# Side-chain swaps in a minibinder against a phage tail terminator

Target, a tail terminator from an unclassified Caudoviricetes phage (possibly one domain of it): MVVVKDETPYANIELVLMEFLKTFGETDTVVPPDGVKGIQINRMAGEPDDGLTDYPRVRVLVYDDDYVEAQRTAEKIRQRIYTLDNGGHIVMPPEADVDLAGKTVLFDTARGDVPPENEAYPNPERVQVSGYYAFSLRRPN

Starting minibinder, 64 residues: MDFPDFDLDDPIDRLMARALRAVARRPERFSARAIRRLLRSAEKHGATPAARALLRRWLRRFER

This is the structural model for those sequences.
Amino acid sequence: MVVVKDETPYANIELVLMEFLKTFGETDTVVPPDGVKGIQINRMAGEPDDGLTDYPRVRVLVYDDDYVEAQRTAEKIRQRIYTLDNGGHIVMPPEADVDLAGKTVLFDTARGDVPPENEAYPNPERVQVSGYYAFSLRRPN
Amino acid sequence: MDFPDFDLDDPIDRLMARALRAVARRPERFSARAIRRLLRSAEKHGATPAARALLRRWLRRFER
């Protein structure tokens, strides 16, 4: 008998975090329009997966022309992300992406590299506050 | 780079010091407009006069 390995995709961490962080503002993977507040979430290179656990690294950029407010928002985001560490979870709404809808995303770890920082990239004309986070998580179920 | 102009007992000055340290590390990556926005935020939230004066000096350097 041939045993087929689990082909369920790992959770799209960008979509998961867009849902998780939406209470802080408009979340997206693209830069918000000039003068519009927003939270940009992008997966970066991380560690290779091991077939059971995904190890994404994510950049979160807060856009707000008021730096003090951007920094406050970024720190609140940091604290909310930390609640996922050591077994936190997110239940995705039924209207979410087809691979996530109604499923639970369980986190093994959620860690920050550095405190939120004034960032010149991607647009040196804007106030942008960056945070970098590393996660480990299983396939959604 | 440390900036003795900031009053680190003042929470707004602490945030401005953090922001300006990031600028100082890679000044070529930032623009005058970004520095002007930092100054506006400092003024809005009541950063100390010394902090605001330092930010104005940095803004002038970028506007040349």

The site comprised the target's D65–E75 stretch, with acidic residues around hydrophobic Y67 and V68, and its P115–E125 loop with neighboring V127. Binder helix 1 lay along Y67, V68, Q71, E117 and N118, while helix 2 faced D65–E69, E125 and V127. The binder's connecting loop met the target's loop.

All structures were modeled, and every binding outcome is a prediction scored from them, not a measurement. Each candidate was compared with the reference, the best design up to that point.

## A22P

A22P ranked better and became the reference. In binder helix 1, alanine had rested against target N118; proline reached E117 too, although binder S31 stopped packing against target P124. The compact ring may have covered the loop more fully.

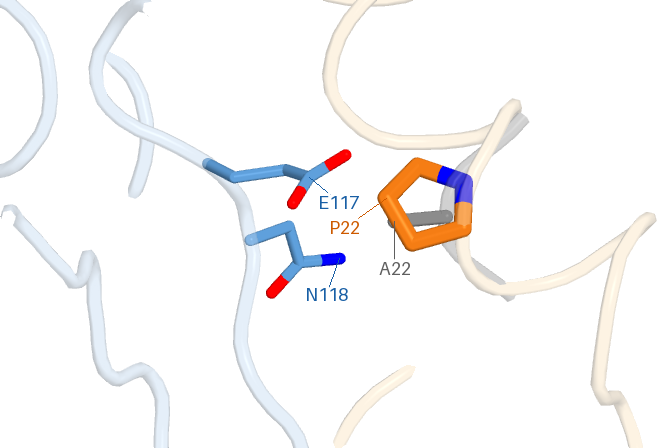
A22P beside target E117 and N118, with the old side chain gray, the new one orange and target residues blue. The close-ups each come from a single predicted structure, whose polar contacts are dashed; a bond that most other predictions lack is treated as absent in the text.

## A34H

A34H was predicted to improve binding greatly and was carried forward. This helix 2 alanine had only grazed the target. Histidine lay against target E125 and V127 and hydrogen-bonded to N118 and the R126 backbone, while binder M16 gained contact with target Y67. The polar ring probably filled a gap while satisfying nearby hydrogen-bonding groups.

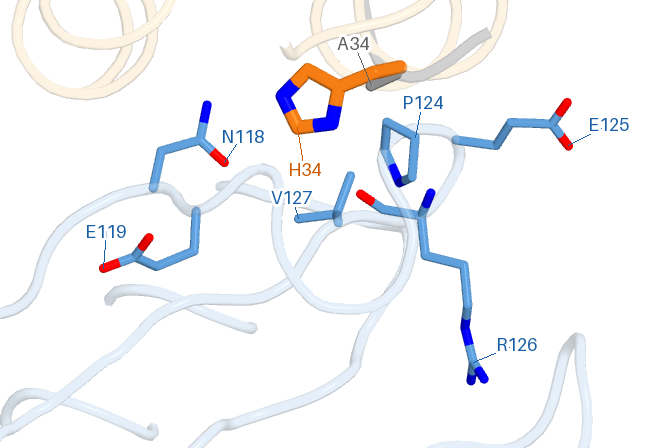
A34H with target N118, E119 and P124–V127.

## F30W

Predicted binding was essentially unchanged by F30W, so the reference stood. The larger ring in the binder's loop added target N118 to phenylalanine's contacts with E119 and A120. Binder S31 lost a backbone hydrogen bond to target P124, perhaps offsetting the gain.

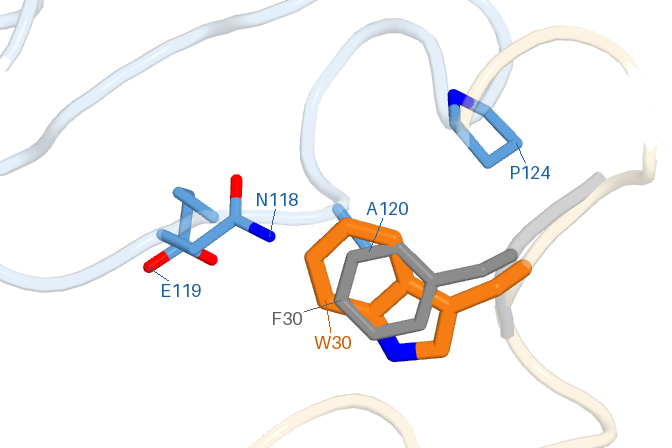
F30W with target N118, E119, A120 and P124.

## A19S+V23I+S31L

A19S+V23I+S31L ranked far worse and was dropped. In helix 1, S19 preserved alanine's contacts with target Y67 and N118, and I23 reached A120. In the binder's loop, leucine gave up serine's hydrogen bonds to the target P124 backbone, and binder R25 lost its salt bridge to target E117. These polar losses may have mattered, but no swap was isolated.

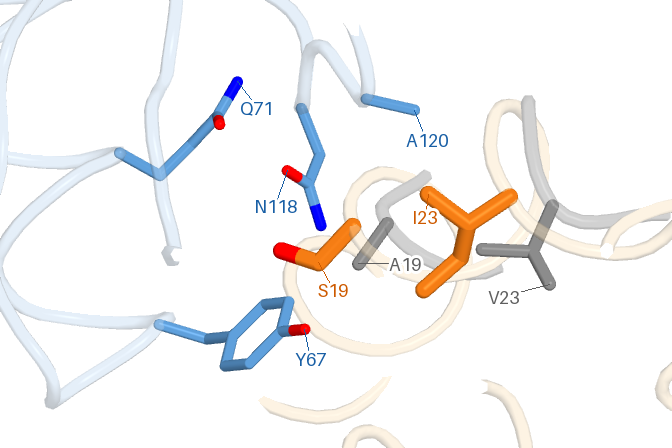
A19S and V23I with target Y67, Q71, N118 and A120.

## S31I+R37N+K44Y

Predicted affinity was much lower for S31I+R37N+K44Y, which was discarded. The swaps removed the serine that bonded to target P124 and the helix 2 charges paired with D65 and D66. The complex could not be modeled with confidence, leaving the new contacts and the cause uncertain.

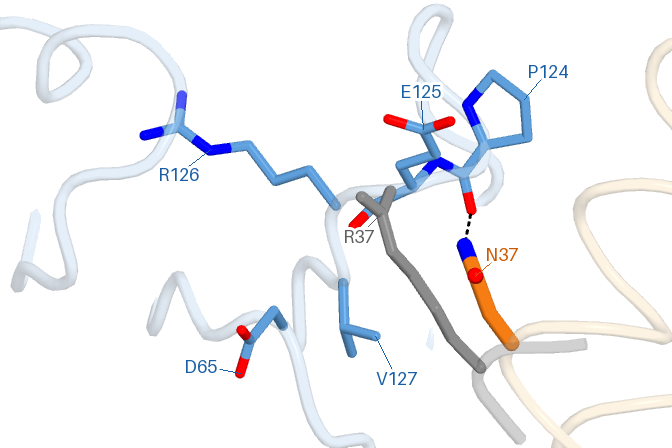
R37N with target D65 and P124–V127.

## R37V

R37V alone was far inferior by the score and was not kept. Arginine had extended from helix 2 to target V127, forming a salt bridge with D65 and a hydrogen bond to the E125 backbone. Short, uncharged valine only skimmed the surface, and binder S31's bonds to target P124 disappeared. In this setting, little seemed to compensate.

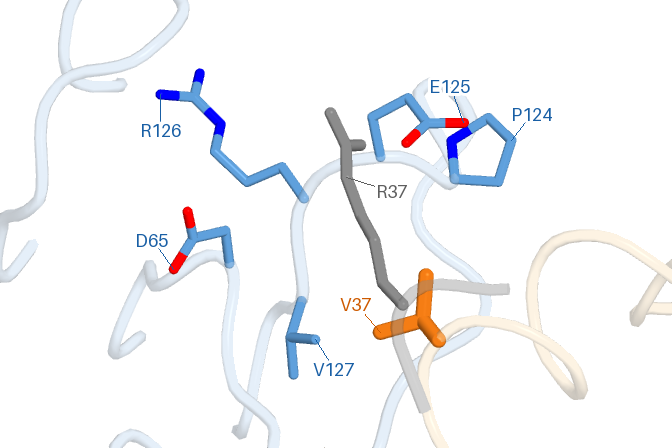
R37V with target D65 and P124–V127.

## R33K

R33K ranked level with the reference, which stayed. Lysine preserved both the packing and the salt bridge between this helix 2 position and target E125, as expected of another long, positive side chain.

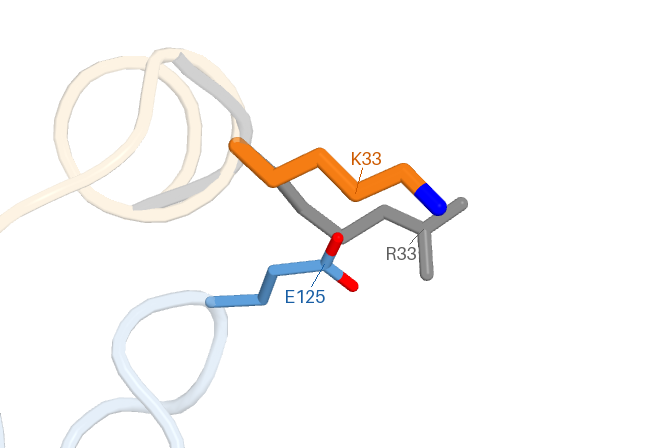
R33K beside target E125.

## R33M

R33M also left predicted binding about the same and was not adopted. Methionine still lay against target E125 but could form no salt bridge, suggesting that the charge was dispensable here.

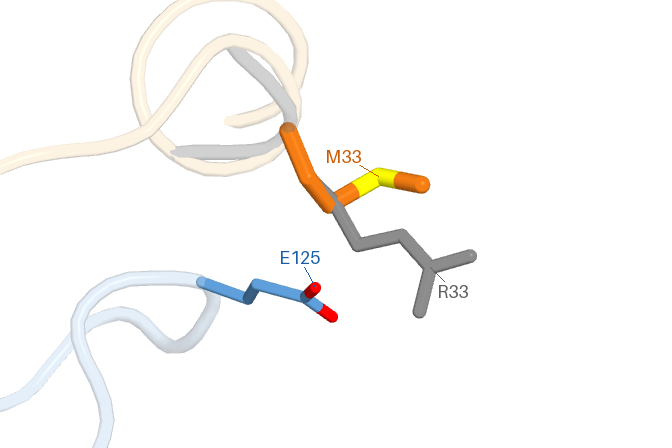
R33M beside target E125.

## H34M

H34M was predicted to impair binding, so histidine stayed. Methionine touched target E125 but lost V127 and the hydrogen bonds to N118 and R126. Bulk alone apparently could not replace the polar ring.

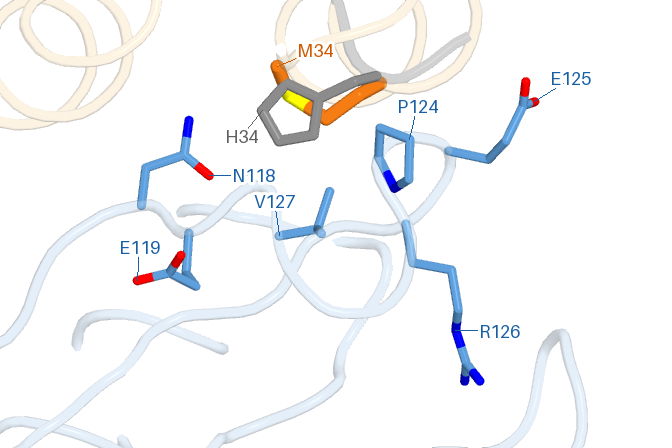
H34M with target N118, E119 and P124–V127.

## S41A

S41A made no clear difference to the ranking and was set aside. The helix 2 serine had hydrogen-bonded to target D66 and the backbone of Y67 and V68; alanine merely touched D66. The contacts did not explain why this loss was tolerated.

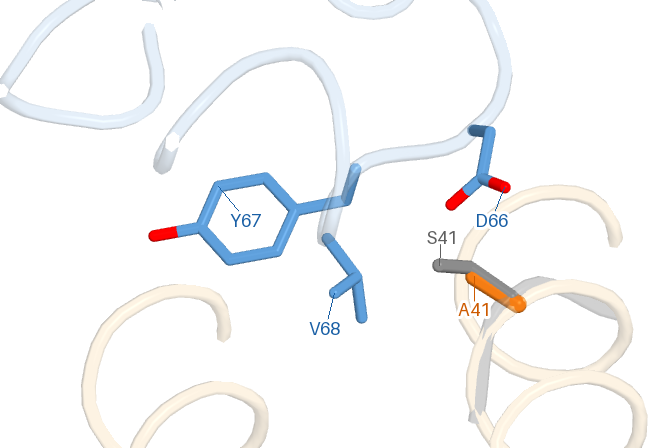
S41A with target D66, Y67 and V68.

## R29K

Predicted affinity held steady with R29K, and the reference remained. Both side chains in the binder's loop only brushed target A120 and P124, so little was at stake.

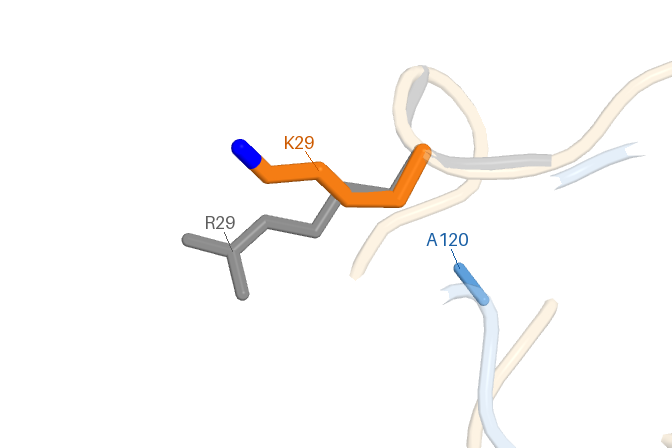
R29K near target A120.

## I12V+R25F+S31D

I12V+R25F+S31D sharply reduced predicted binding and was rejected. In helix 1, the shorter valine withdrew from target V68, and phenylalanine forfeited the E117 salt bridge. D31 lost serine's bonds to P124 and placed a negative charge near acidic E125. Any of these could have contributed.

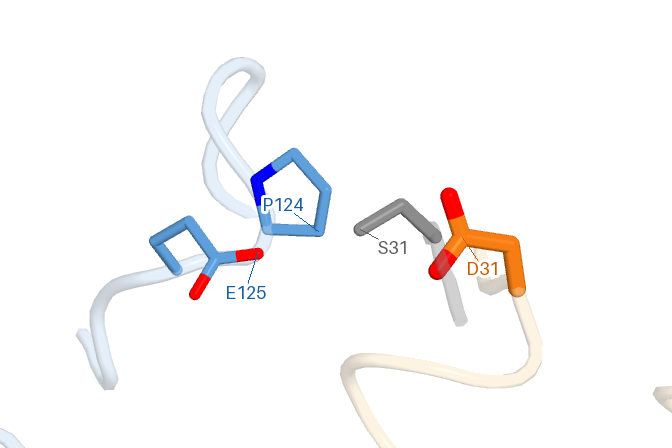
S31D with target P124 and E125.

## L15F+R18N+F30L

L15F+R18N+F30L ranked far worse and went no further. Binder L15 had contacted target V68, R18 had been peripheral, and F30 had covered E119 and A120. No reliable arrangement emerged for the candidate, so the loss could not be traced to any contact.

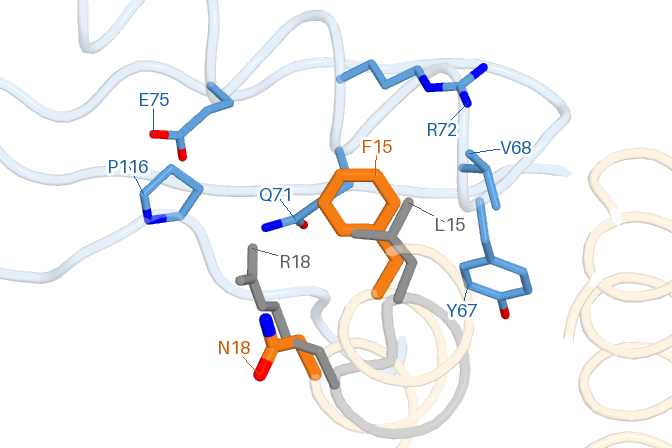
L15F and R18N with target Y67, V68, Q71, R72, E75 and P116.

## A19G+F30W+R37V

A19G+F30W+R37V was superior by the score and became the reference. G19 kept alanine's backbone hydrogen bond to target N118 and added one to Y67, as did the backbone of binder L15. W30 reached target N118, while V37 gave up D65 and settled against E125. Binder I12 left target V68, and binder S31 lost its bonds to P124.

Alone, F30W had been neutral and R37V strongly unfavorable. Removing the methyl group at position 19 may have let helix 1 sit closer and changed what helix 2 needed, but A19G was never tested separately.

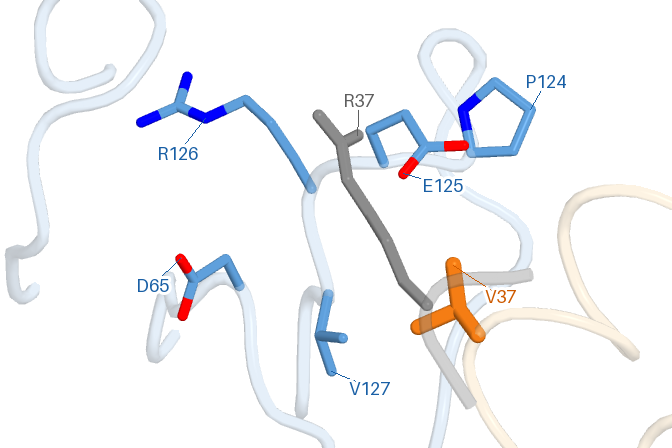
R37V, one of this candidate's swaps, with target D65 and P124–V127.

## G19L

Predicted affinity was lower with G19L, and glycine was retained. Leucine pressed against target Y67 and Q71, but the backbone hydrogen bonds from binder positions 15 and 19 vanished. The side chain probably held helix 1 away from the target.

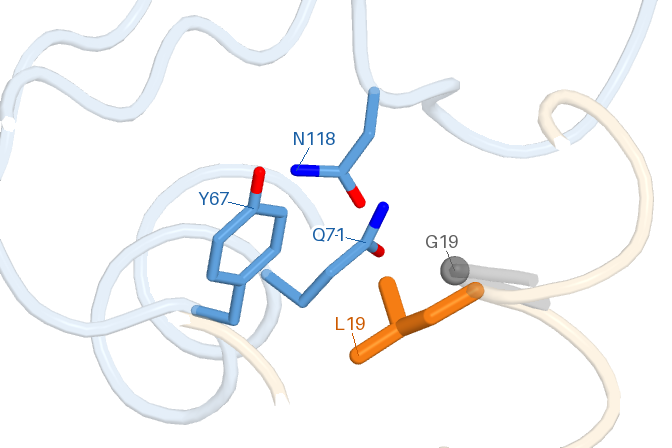
G19L with target Y67, Q71 and N118.

## P22L

P22L ranked about even, leaving proline in place. Leucine touched target N118 as well as E117, and binder I12 regained target V68. However, binder R18 and R25 lost their salt bridges and G19 its bond to N118, so gains and losses may have canceled.

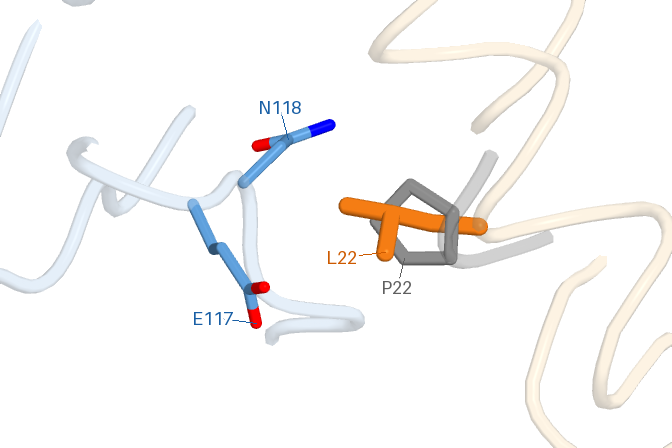
P22L with target E117 and N118.

## L15R+R18I+G19W

L15R+R18I+G19W was predicted to impair binding severely and was dropped. R15 lost leucine's contacts with target Y67 and Q71, while I18 lost arginine's salt bridge to E75 and hydrogen bond to the P116 backbone. W19 lay on Y67 and V68 without glycine's backbone bonds. Crowding at position 19 would agree with G19L, though the other swaps could share the blame.

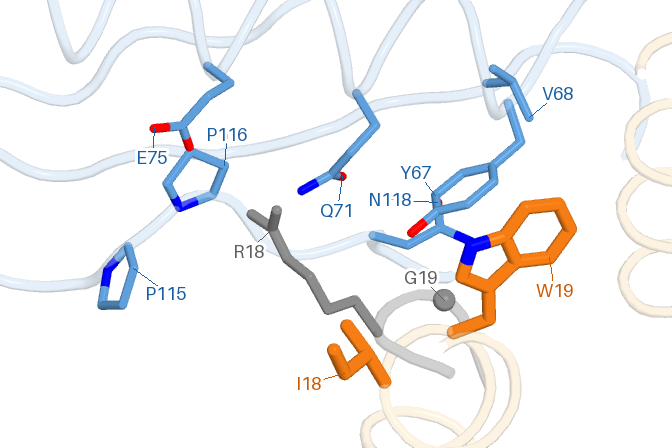
G19W and R18I with target Y67, V68, Q71, E75, P115, P116 and N118.

## R33Y

R33Y ranked worse and was not kept. Tyrosine retained target P124, added P122 and hydrogen-bonded to the Y121 and P122 backbone, but lost the E125 salt bridge. Binder R18, H34 and V37 also lost contacts. Since uncharged methionine had been tolerated, albeit in an earlier reference, the rigid ring may have disturbed the wider fit.

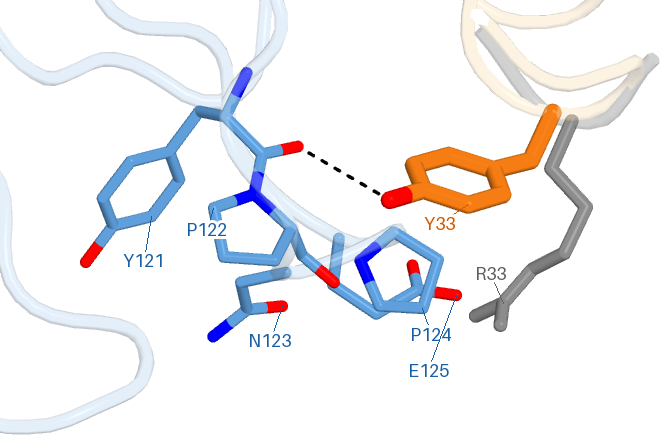
R33Y with target Y121–E125.

## The final design

The best design carried A19G+A22P+F30W+A34H+R37V. It ranked far better than the start, and its interface was modeled with confidence.

Final sequence: MDFPDFDLDDPIDRLMARGLRPVARRPERWSARHIRVLLRSAEKHGATPAARALLRRWLRRFER

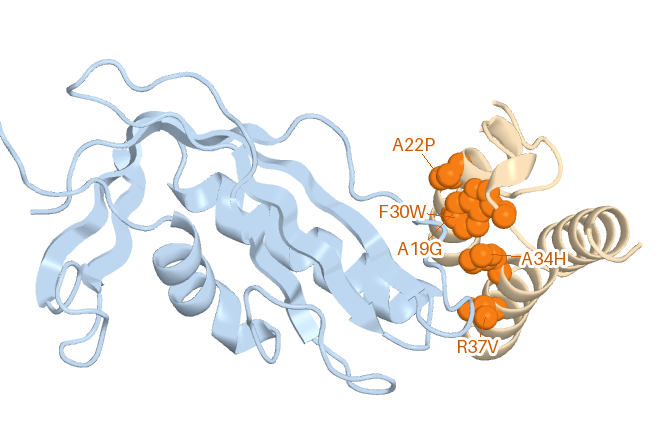
The whole final complex, with the target pale blue, the binder pale orange and side chains that differ from the start as orange spheres.

## What this target wants from a binder

The predictions favored a close approach of helix 1 to target Y67 and N118, with binder G19 and L15 making backbone hydrogen bonds and M16 and L38 packing against Y67. Bulky residues at position 19 fared poorly.

Along the target's loop, the clearest preference was histidine at binder position 34, over both alanine and methionine. In the final model it touched A120 and P124 and bonded to the Y121 backbone. Proline or leucine suited position 22, and either phenylalanine or tryptophan served at 30.

Binder R18, R25, R33, R40 and K44 paired with the target's acidic E75, E117, E125 and D66, while H45 hydrogen-bonded to D66. Not every polar contact appeared necessary: R33M and S41A were tolerated, although tyrosine at 33 was disfavored.

Other positions called for caution. Every candidate replacing binder S31 ranked far worse, but each carried other swaps, and S31 made no steady contact in the final model. At position 37, the predictions favored keeping the arginine that reached target D65, except when valine came together with G19 and W30.